User: The target is small ribosomal subunit protein eS17 from a Candidatus Lokiarchaeota archaeon.

Target sequence: MCGKVRTETIKKYANKIYETFSDKFNLDFENNKKVLKDYTIYNSKHFRNRIAGYITRILKTKMMQEKIDNQDTS

Starting nanobody, numbered sequentially along the chain: QVQLVESGGGLVQPGGSLRLSCAASGSTRLIASMGWYRQAPGEQRESVASMTDVGRTEYADSVKGRFTISRDNAKNTVALQMNSLKPEDTAVYYCHASVYRYYGYADYWGQGTQVTVSS

The predicted pose of the binder on its target:
């Protein structure tokens, strides 16, 4: 039982959780771990941390794209 | 940095309709939610309607069934369709955006647009 299946599962759950709690996440990985611990019933710390990492990456990608767009418009 | 510009306010008779619009500009990719608050004279500003970046909406109980929030992604615009307006809806309506930050959220506000409902 390795990370390939868990990776696809992580993305699926992360997207569902993001739909419900997007306004509670930010770009801080530690905050996003705490949100998952406080608002979900997942007992696996490893599982929660992987979901938090994925959500943090979504938000950091938005930030990076914003910086690229600003460079292109100036 | 996000700038918000509201439009669409005005004077209307009870039972009438208005459509508010809010255009966002600047660093719009990090907007977590957009929506409207309103403030009547002598009252605290209250949430009216909001929509998250994934399309989830919330409404104040006092406006459910009468107001509808929608989004035009091509224009970075959020609209509030206000139907069956009542004198109690009279207020300055403020566009609001919540923006993702490293810590917490940044709040941005428009200058407000007056909605007056009177016979």
């Amino acid at each position: 039982m390795c990370g390939k299946v868990r990776t696809e599962t992580i993305k699926k759950y992360a997207n569902k959780i993001y739909e419900t709690f997007s306004d509670k996440f930010n770009l801080d990985f530690e905050n996003n771990k705490k949100v998952l611990k406080d608002y979900t019933i997942y007992n696996s710390k490893h599982f929660r941390n992987r979901i938090a990492g994925y959500i943090t990456r979504i938000l950091k990608t938005k930030m990076m794209q914003e910086k690229i767009d600003n460079q292109d418009t100036s | 940095q996000v700038q918000l510009v509201e439009s669409g306010g005005g004077l209307v008779q009870p039972g009438g309709s208005l459509r508010l619009s809010c255009a966002a500009s600047g660093s719009t990719r990090l907007i977590a939610s957009m929506g409207w608050y309103r403030q009547a004279p002598g009252e605290q500003r209250e949430s009216v309607a909001s929509m998250t970046d994934v399309g989830r909406t919330e409404y104040a109980d006092s406006v459910k069934g009468r107001f509808t929030i929608s989004r035009d992604n091509a224009k970075n615009t959020v609209a509030l369709q206000m139907n069956s307006l009542k004198p109690e809806d009279t207020a300055v309506y403020y566009c609001h955006a919540s923006v993702y930050r490293y810590y917490g959220y940044a709040d941005y506000w428009g200058q407000g647009t007056q909605v007056t409902v009177s016979s």

Expert: All structures and binding effects here are model predictions, not experimental findings.

User: Is the variant with histidine in place of Tyr105, in CDR3, better, worse or a tie?

Expert: Better, by prediction, so the substitution is kept. Tyrosine lies against the target's Asp23 and Lys24 and hydrogen bonds to the backbone from Asp23 to Phe25. The smaller histidine retains only the Asp23 contact and the Phe25 bond, while the binder's Tyr102 gains contact with the target's Asp28. These changes don't clearly explain the gain.

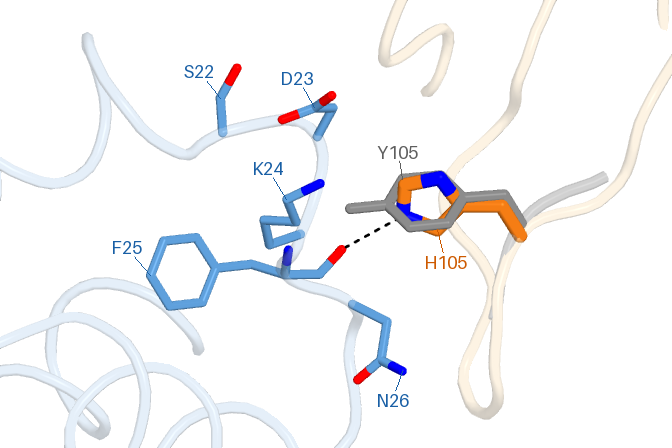
Histidine (orange) replaces Tyr105 (gray) beside target residues Ser22 to Asn26 (blue). Each close-up shows one of several predicted models, with close polar atoms joined by dashes; a bond that most other predictions lack is treated as absent in the text.

User: With serine in place of Arg29, in CDR1, does the nanobody bind more tightly or more loosely than the best design so far?

Expert: More loosely, the prediction says. Arginine rests against the target's Gln65 and Glu66 and forms a salt bridge with Asp69. Serine keeps the Glu66 contact and backbone bond and adds a hydrogen bond there, but reaches neither of the others. The binder's Tyr102 also leaves the target's Asp28. Which change matters is unclear.

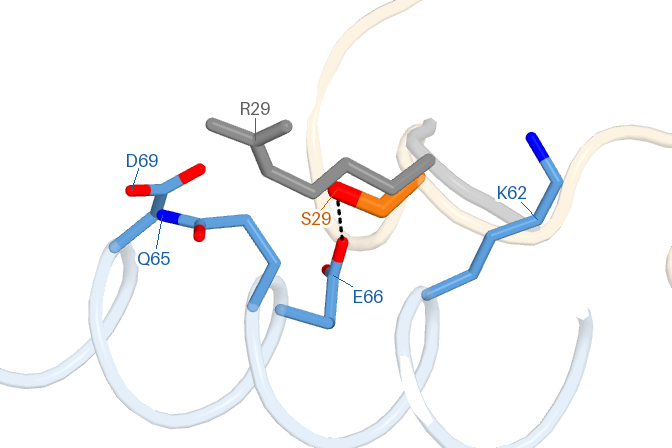
Serine replaces Arg29 near the target's Gln65, Glu66 and Asp69.

User: How does arginine in place of Tyr100, in CDR3, affect binding strength?

Expert: Predicted strength increases, and Arg100 joins His105 in the best design so far. Tyrosine hydrogen bonds to the target's Tyr18 and touches Phe25 and Leu59. Arginine keeps the Tyr18 bond and Leu59 contact, meets Asn26, and bonds to the backbone of Ser22 and Phe25. Its long chain, tipped with hydrogen bond donors, probably suits those backbone oxygens. The binder's Ala32 and Thr52 also settle against the target's Asp23 as His105 loses that contact.

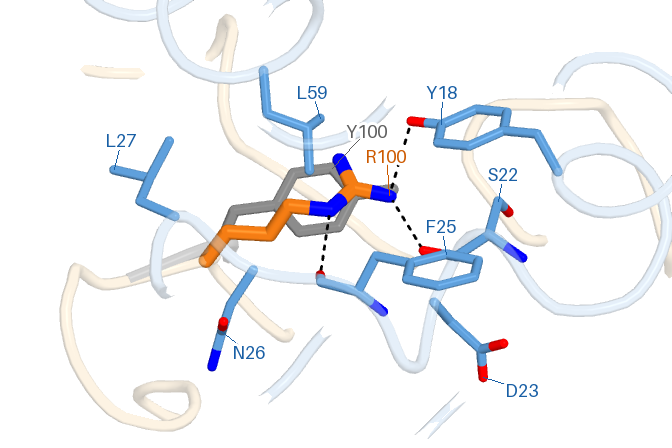
Arginine replaces Tyr100 among the target's Tyr18, Ser22, Phe25 and Leu59.

User: How would you rate serine in place of Asp53, in CDR2?

Expert: Far worse, as modelled. Aspartate lies against the target's Tyr18 and hydrogen bonds to both Tyr18 and Ser22, whereas serine only grazes them. A carboxylate is a good acceptor for such hydroxyl groups, and the shorter, neutral serine seems unable to stand in.

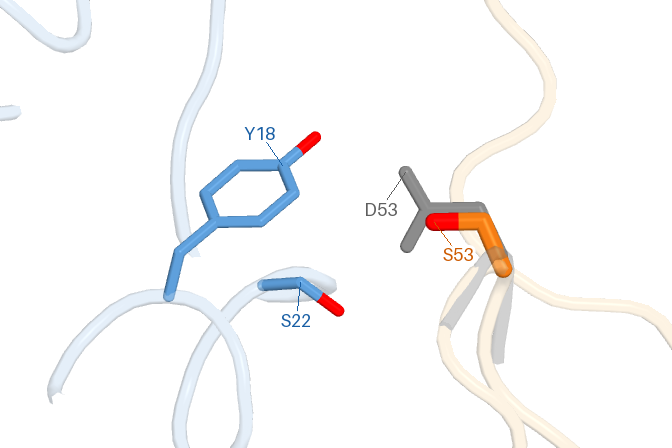
Serine replaces Asp53 near the target's Tyr18 and Ser22.

User: Does arginine in place of Asp53 give tighter or looser binding?

Expert: Much looser binding is predicted. The variant has no reliable placement on the target, so its contacts can't be read. A long, positive donor is plausibly a poor substitute for the compact acceptor that engages the target's Tyr18 and Ser22.

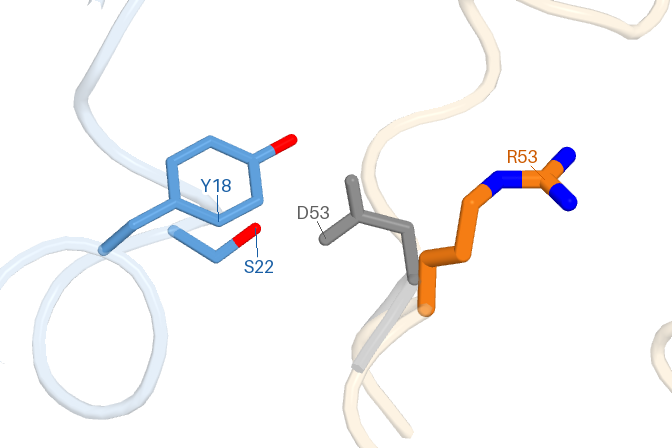
Arginine replaces Asp53, shown with the target's Tyr18 and Ser22.

User: What is the impact of serine in place of Leu30, in CDR1?

Expert: Computed binding strength decreases. Leucine nestles against the target's Leu27, Lys62 and Met63, while serine just brushes Met63 and Glu66. Losing that hydrophobic cover is the likely cost. The target's Lys62 gains a salt bridge with the binder's Asp53, but also ends up near the like charge of Arg100.

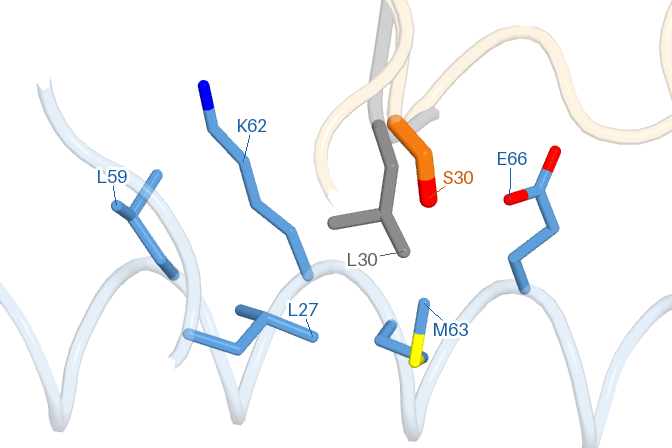
Serine replaces Leu30 near the target's Leu27, Lys62 and Met63.

User: Better, worse or a tie for tyrosine in place of Gly104, in CDR3?

Expert: Worse, by prediction. Glycine's backbone hydrogen bonds to the target's Asn26. Tyrosine loses that bond and hardly meets Asn26, and the binder's Arg100 loses its contact there too, despite some new contacts elsewhere. The loop may need glycine's small size or flexibility to approach this closely.

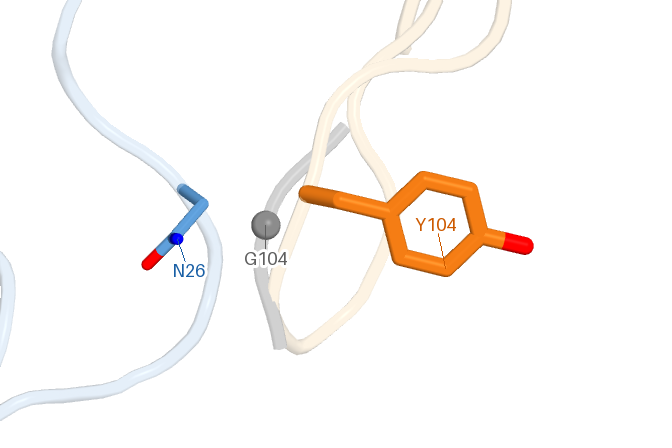
Tyrosine replaces Gly104 beside the target's Asn26.

User: Is binding tighter or looser with leucine in place of Gly26, in CDR1?

Expert: It is expected to be looser. Glycine only skims the target's Glu66, and leucine finds no lasting partner. The binder's Ser27 loses contact with that glutamate, and Thr28 trades its backbone bond to it for another hydrogen bond. The effect is probably indirect, through the loop's shape.

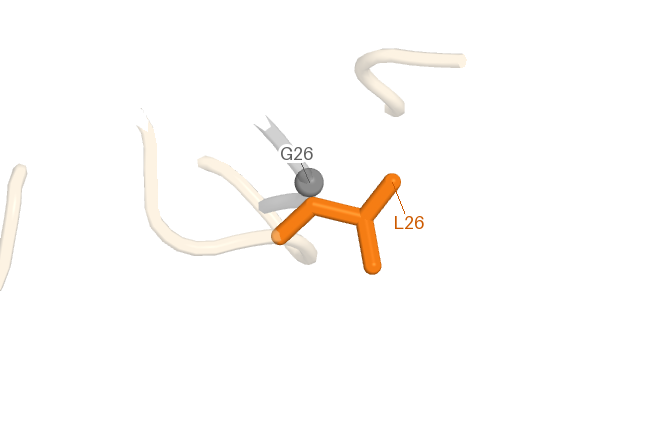
Leucine replaces Gly26, with no target residue close enough to be drawn.

User: What does glutamate in place of Arg100 do to binding strength?

Expert: Predicted strength falls steeply, and no dependable bound arrangement emerges. Glutamate cannot donate the hydrogen bonds that arginine makes to the backbone of the target's Ser22 and Phe25, which may explain the drop.

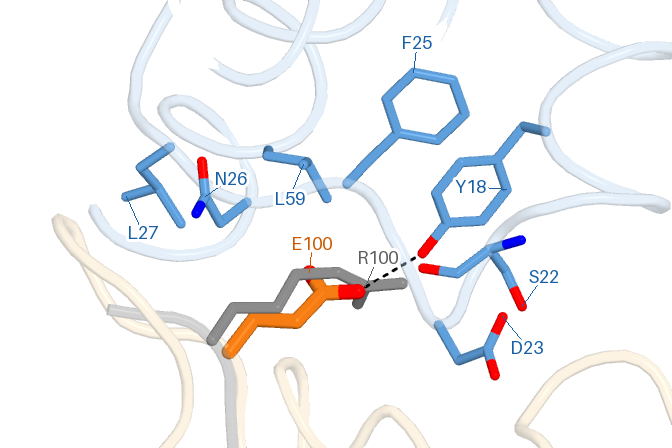
Glutamate replaces Arg100, shown with the target's Tyr18, Ser22, Phe25 and Leu59.

User: How does alanine in place of Arg29 rate?

Expert: Better, as modelled, so Ala29 is carried forward with Arg100 and His105. Alanine keeps the contact and backbone bond with the target's Glu66, giving up Gln65 and the Asp69 salt bridge. That bridge is evidently dispensable, so its loss alone is unlikely to explain the serine result. A small nonpolar group may suit this spot, but no added contact accounts for the gain.

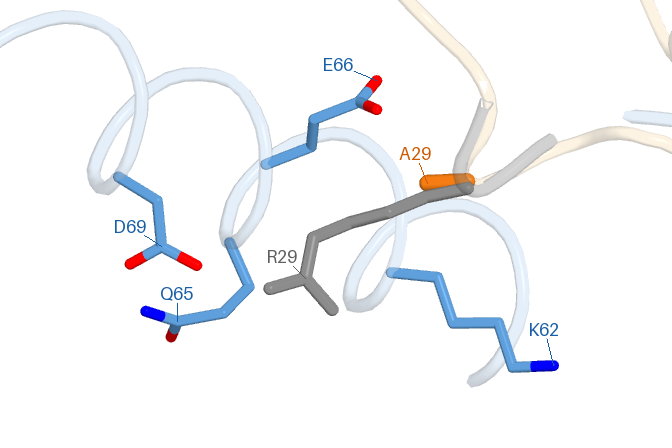
Alanine replaces Arg29 near the target's Gln65, Glu66 and Asp69.

User: Does asparagine in place of Arg100 tighten or loosen binding?

Expert: It loosens predicted binding greatly, and the nanobody's position becomes uncertain. Asparagine can donate hydrogen bonds, but is uncharged and probably too short to span the target's Tyr18, Ser22 and Phe25 as arginine does.

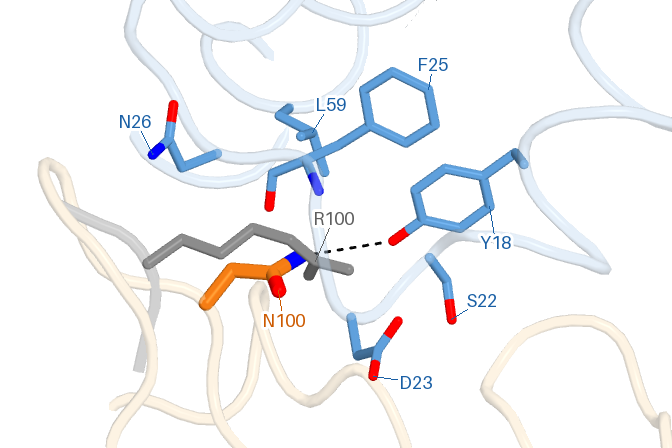
Asparagine replaces Arg100, shown with the target's Tyr18, Ser22 and Phe25.

User: Now that Ala29 is present, what is the effect of serine in place of Asp53?

Expert: Computed strength again drops sharply. The hydrogen bonds to the target's Tyr18 and Ser22 vanish, and the binder's Arg100 no longer rests against the target's Phe25. The need for aspartate appears to hold in both backgrounds.

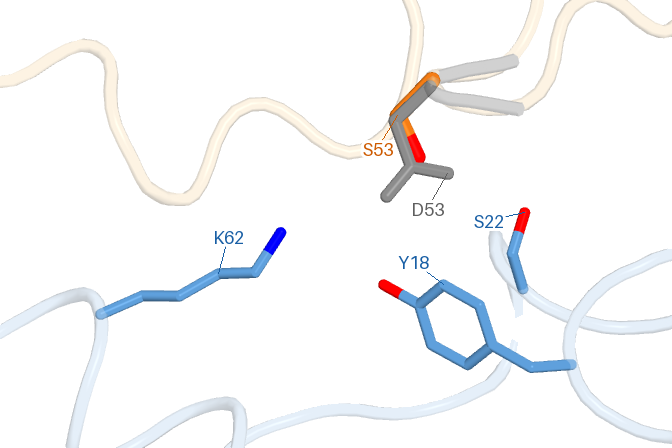
Serine replaces Asp53 near the target's Tyr18, Ser22 and Lys62.

User: Is methionine in place of Ala32, in CDR1, better, worse or a tie?

Expert: Far worse, by prediction. Both residues touch the target's Asp23, but with methionine the binder's His105 loses its bonds to the backbone of the target's Asp23 and Phe25, and Arg100 loses its snug contact with Phe25. The extra bulk seems to push CDR3 out of position.

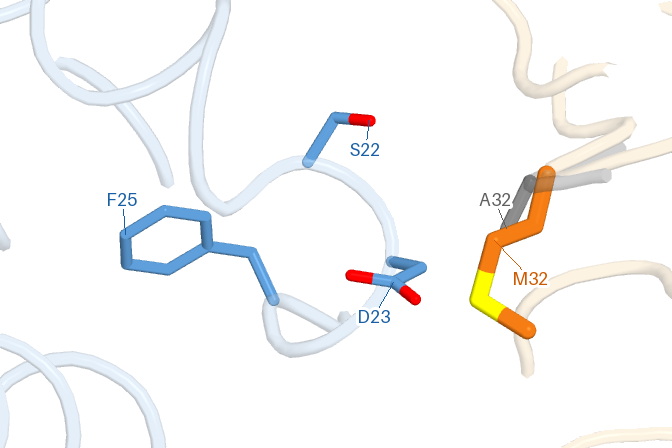
Methionine replaces Ala32 near the target's Ser22, Asp23 and Phe25.

User: Does phenylalanine in place of Tyr103, in CDR3, bind more tightly or more loosely?

Expert: Neither; it is predicted to bind about as well, and Tyr103 stays. Either ring makes only glancing contact with the target's Asn26 and Asp28, so the hydroxyl appears to contribute little.

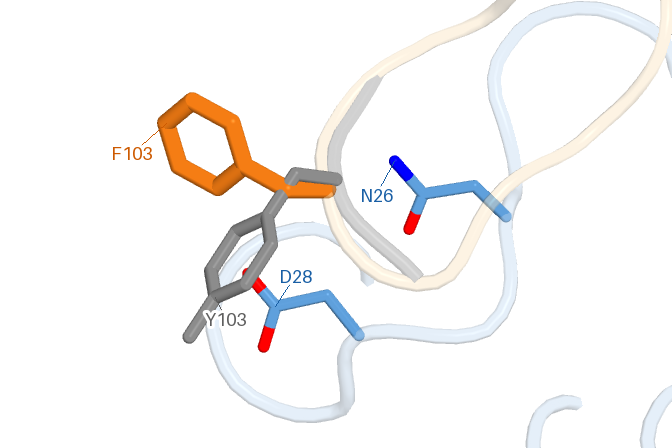
Phenylalanine replaces Tyr103 near the target's Asn26 and Asp28.

User: How does methionine in place of Arg100 change binding strength?

Expert: Modelled strength decreases greatly. Methionine fits against the target's Tyr18, Phe25, Asn26 and Leu59 but makes none of arginine's hydrogen bonds. The binder's Ala32 and Thr52 also part from the target's Asp23. Filling the space is apparently not enough without the polar tip.

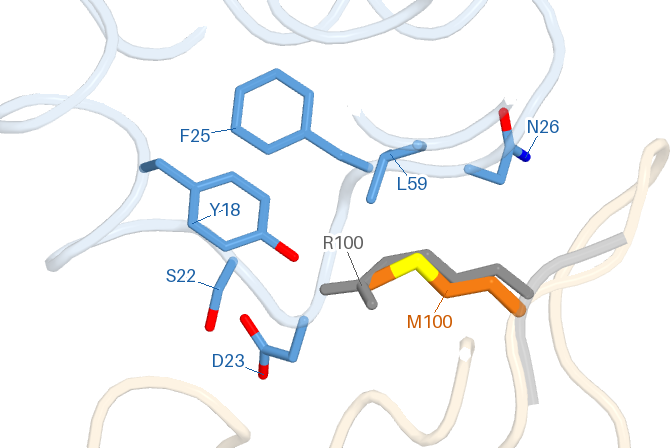
Methionine replaces Arg100 among the target's Tyr18, Phe25, Asn26 and Leu59.

User: What is the verdict on histidine in place of Arg100?

Expert: Far worse, as computed. Histidine preserves the bonds to the target's Tyr18 and Phe25 and the Leu59 contact, but misses Ser22 and Asn26. The binder's Asp53 also loses its bond to the target's Ser22, and Ala32 and Thr52 leave the target's Asp23. This suggests that arginine's reach supports neighboring contacts as well as its own.

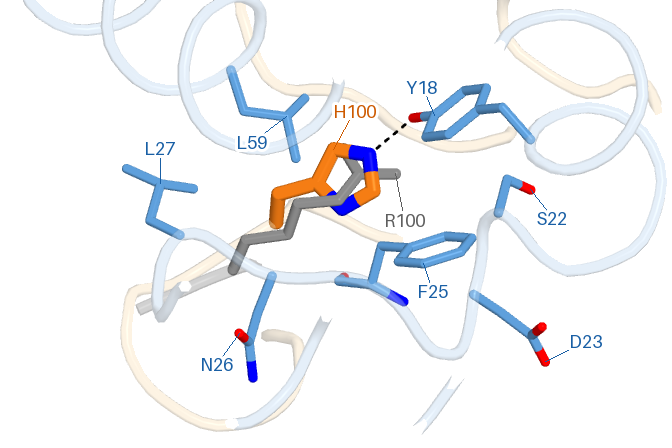
Histidine replaces Arg100 among the target's Tyr18, Ser22, Phe25 and Leu59.

User: Is binding tighter or looser with alanine in place of Asp53?

Expert: Much looser, the prediction says. Alanine cannot bond to the hydroxyls of the target's Tyr18 and Ser22 and keeps no consistent contact with the target. Together with serine and arginine, this points to the carboxylate as the feature that matters.

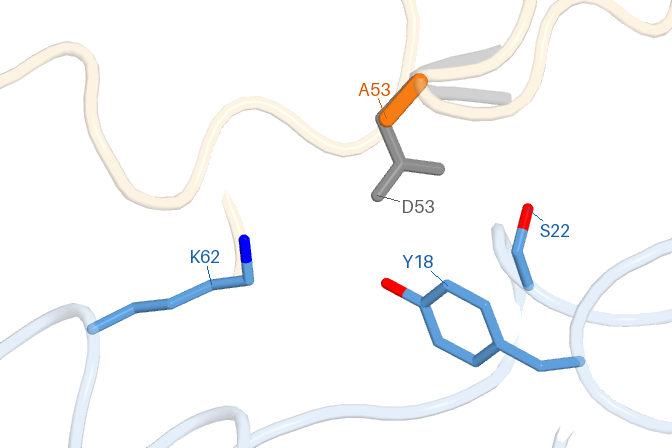
Alanine replaces Asp53 near the target's Tyr18, Ser22 and Lys62.

User: What impact does threonine in place of Val54, in CDR2, have?

Expert: Predicted strength is essentially unaffected, so Val54 stays. Valine sits against the target's Tyr18, Glu19 and Ser22. The similarly shaped threonine keeps Tyr18 and Glu19 and exchanges the Ser22 contact for a hydrogen bond to the Glu19 backbone, apparently an even trade.

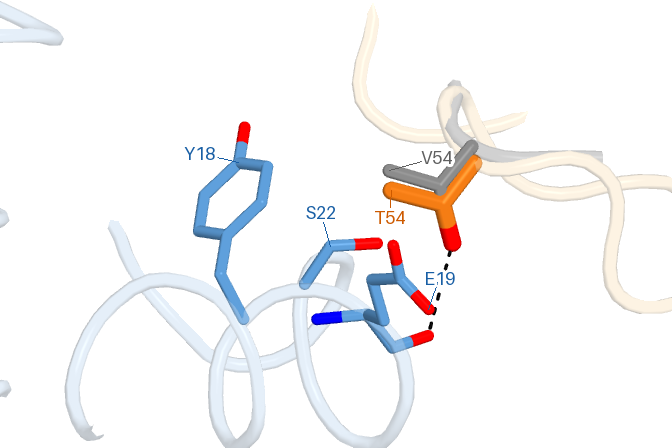
Threonine replaces Val54 beside the target's Tyr18, Glu19 and Ser22.

User: Better, worse or a tie for tyrosine in place of Arg100?

Expert: Far worse, by prediction, with no trustworthy docked position. That agrees with the earlier preference for arginine, which bonds to the backbone of the target's Ser22 and Phe25. Yet tyrosine does have a modelled fit in the earlier designs with Arg29, and the contacts don't explain the difference.

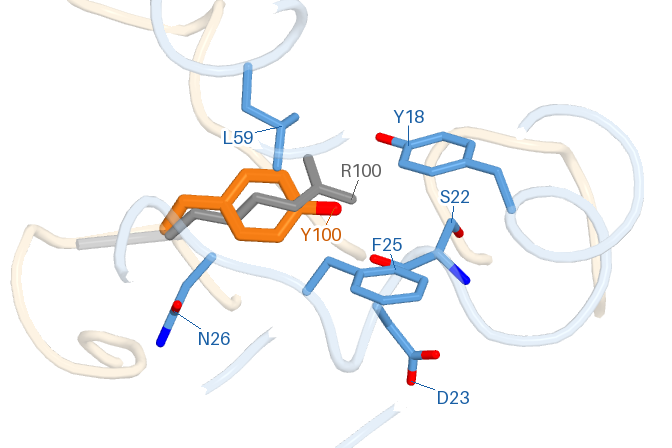
Tyrosine replaces Arg100, with the variant laid onto the earlier design's pose near the target's Tyr18, Ser22 and Phe25.

User: Which design is best overall, and what does this target want from a binder?

Expert: The best carries Ala29, Arg100 and His105. It is predicted to bind far better than the start, with moderate confidence in the interface.

Final sequence: QVQLVESGGGLVQPGGSLRLSCAASGSTALIASMGWYRQAPGEQRESVASMTDVGRTEYADSVKGRFTISRDNAKNTVALQMNSLKPEDTAVYYCHASVRRYYGHADYWGQGTQVTVSS

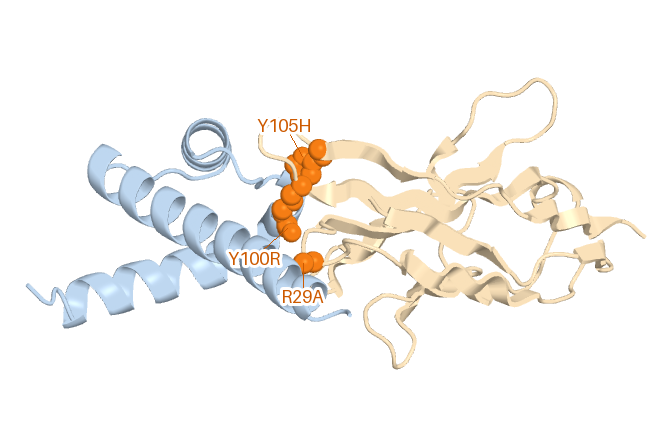
The whole final complex, with the target pale blue, the binder pale orange and the side chains that differ from the start as orange spheres.

The predictions favor a binder anchored by hydrogen bonds to the target's Tyr18 and the stretch from Ser22 to Asn26. Binder position 53 wants aspartate, to engage Tyr18 and Ser22. Position 100 wants arginine, long enough to lie against the target's Leu59 while bonding to Tyr18 and the backbone of Ser22 and Phe25. Histidine is preferred to tyrosine at 105, along the same backbone.

Around that core, the predictions favor hydrophobic leucine at binder position 30, facing the target's Leu27, Leu59 and Met63, and alanine at 29, beside the target's Glu66. Position 54 accepts valine or threonine, and 103 tyrosine or phenylalanine. They disfavor bulk at the binder's Gly26, Ala32 and Gly104, serine at 29 or 30, and above all any of the tested replacements for Asp53 or Arg100.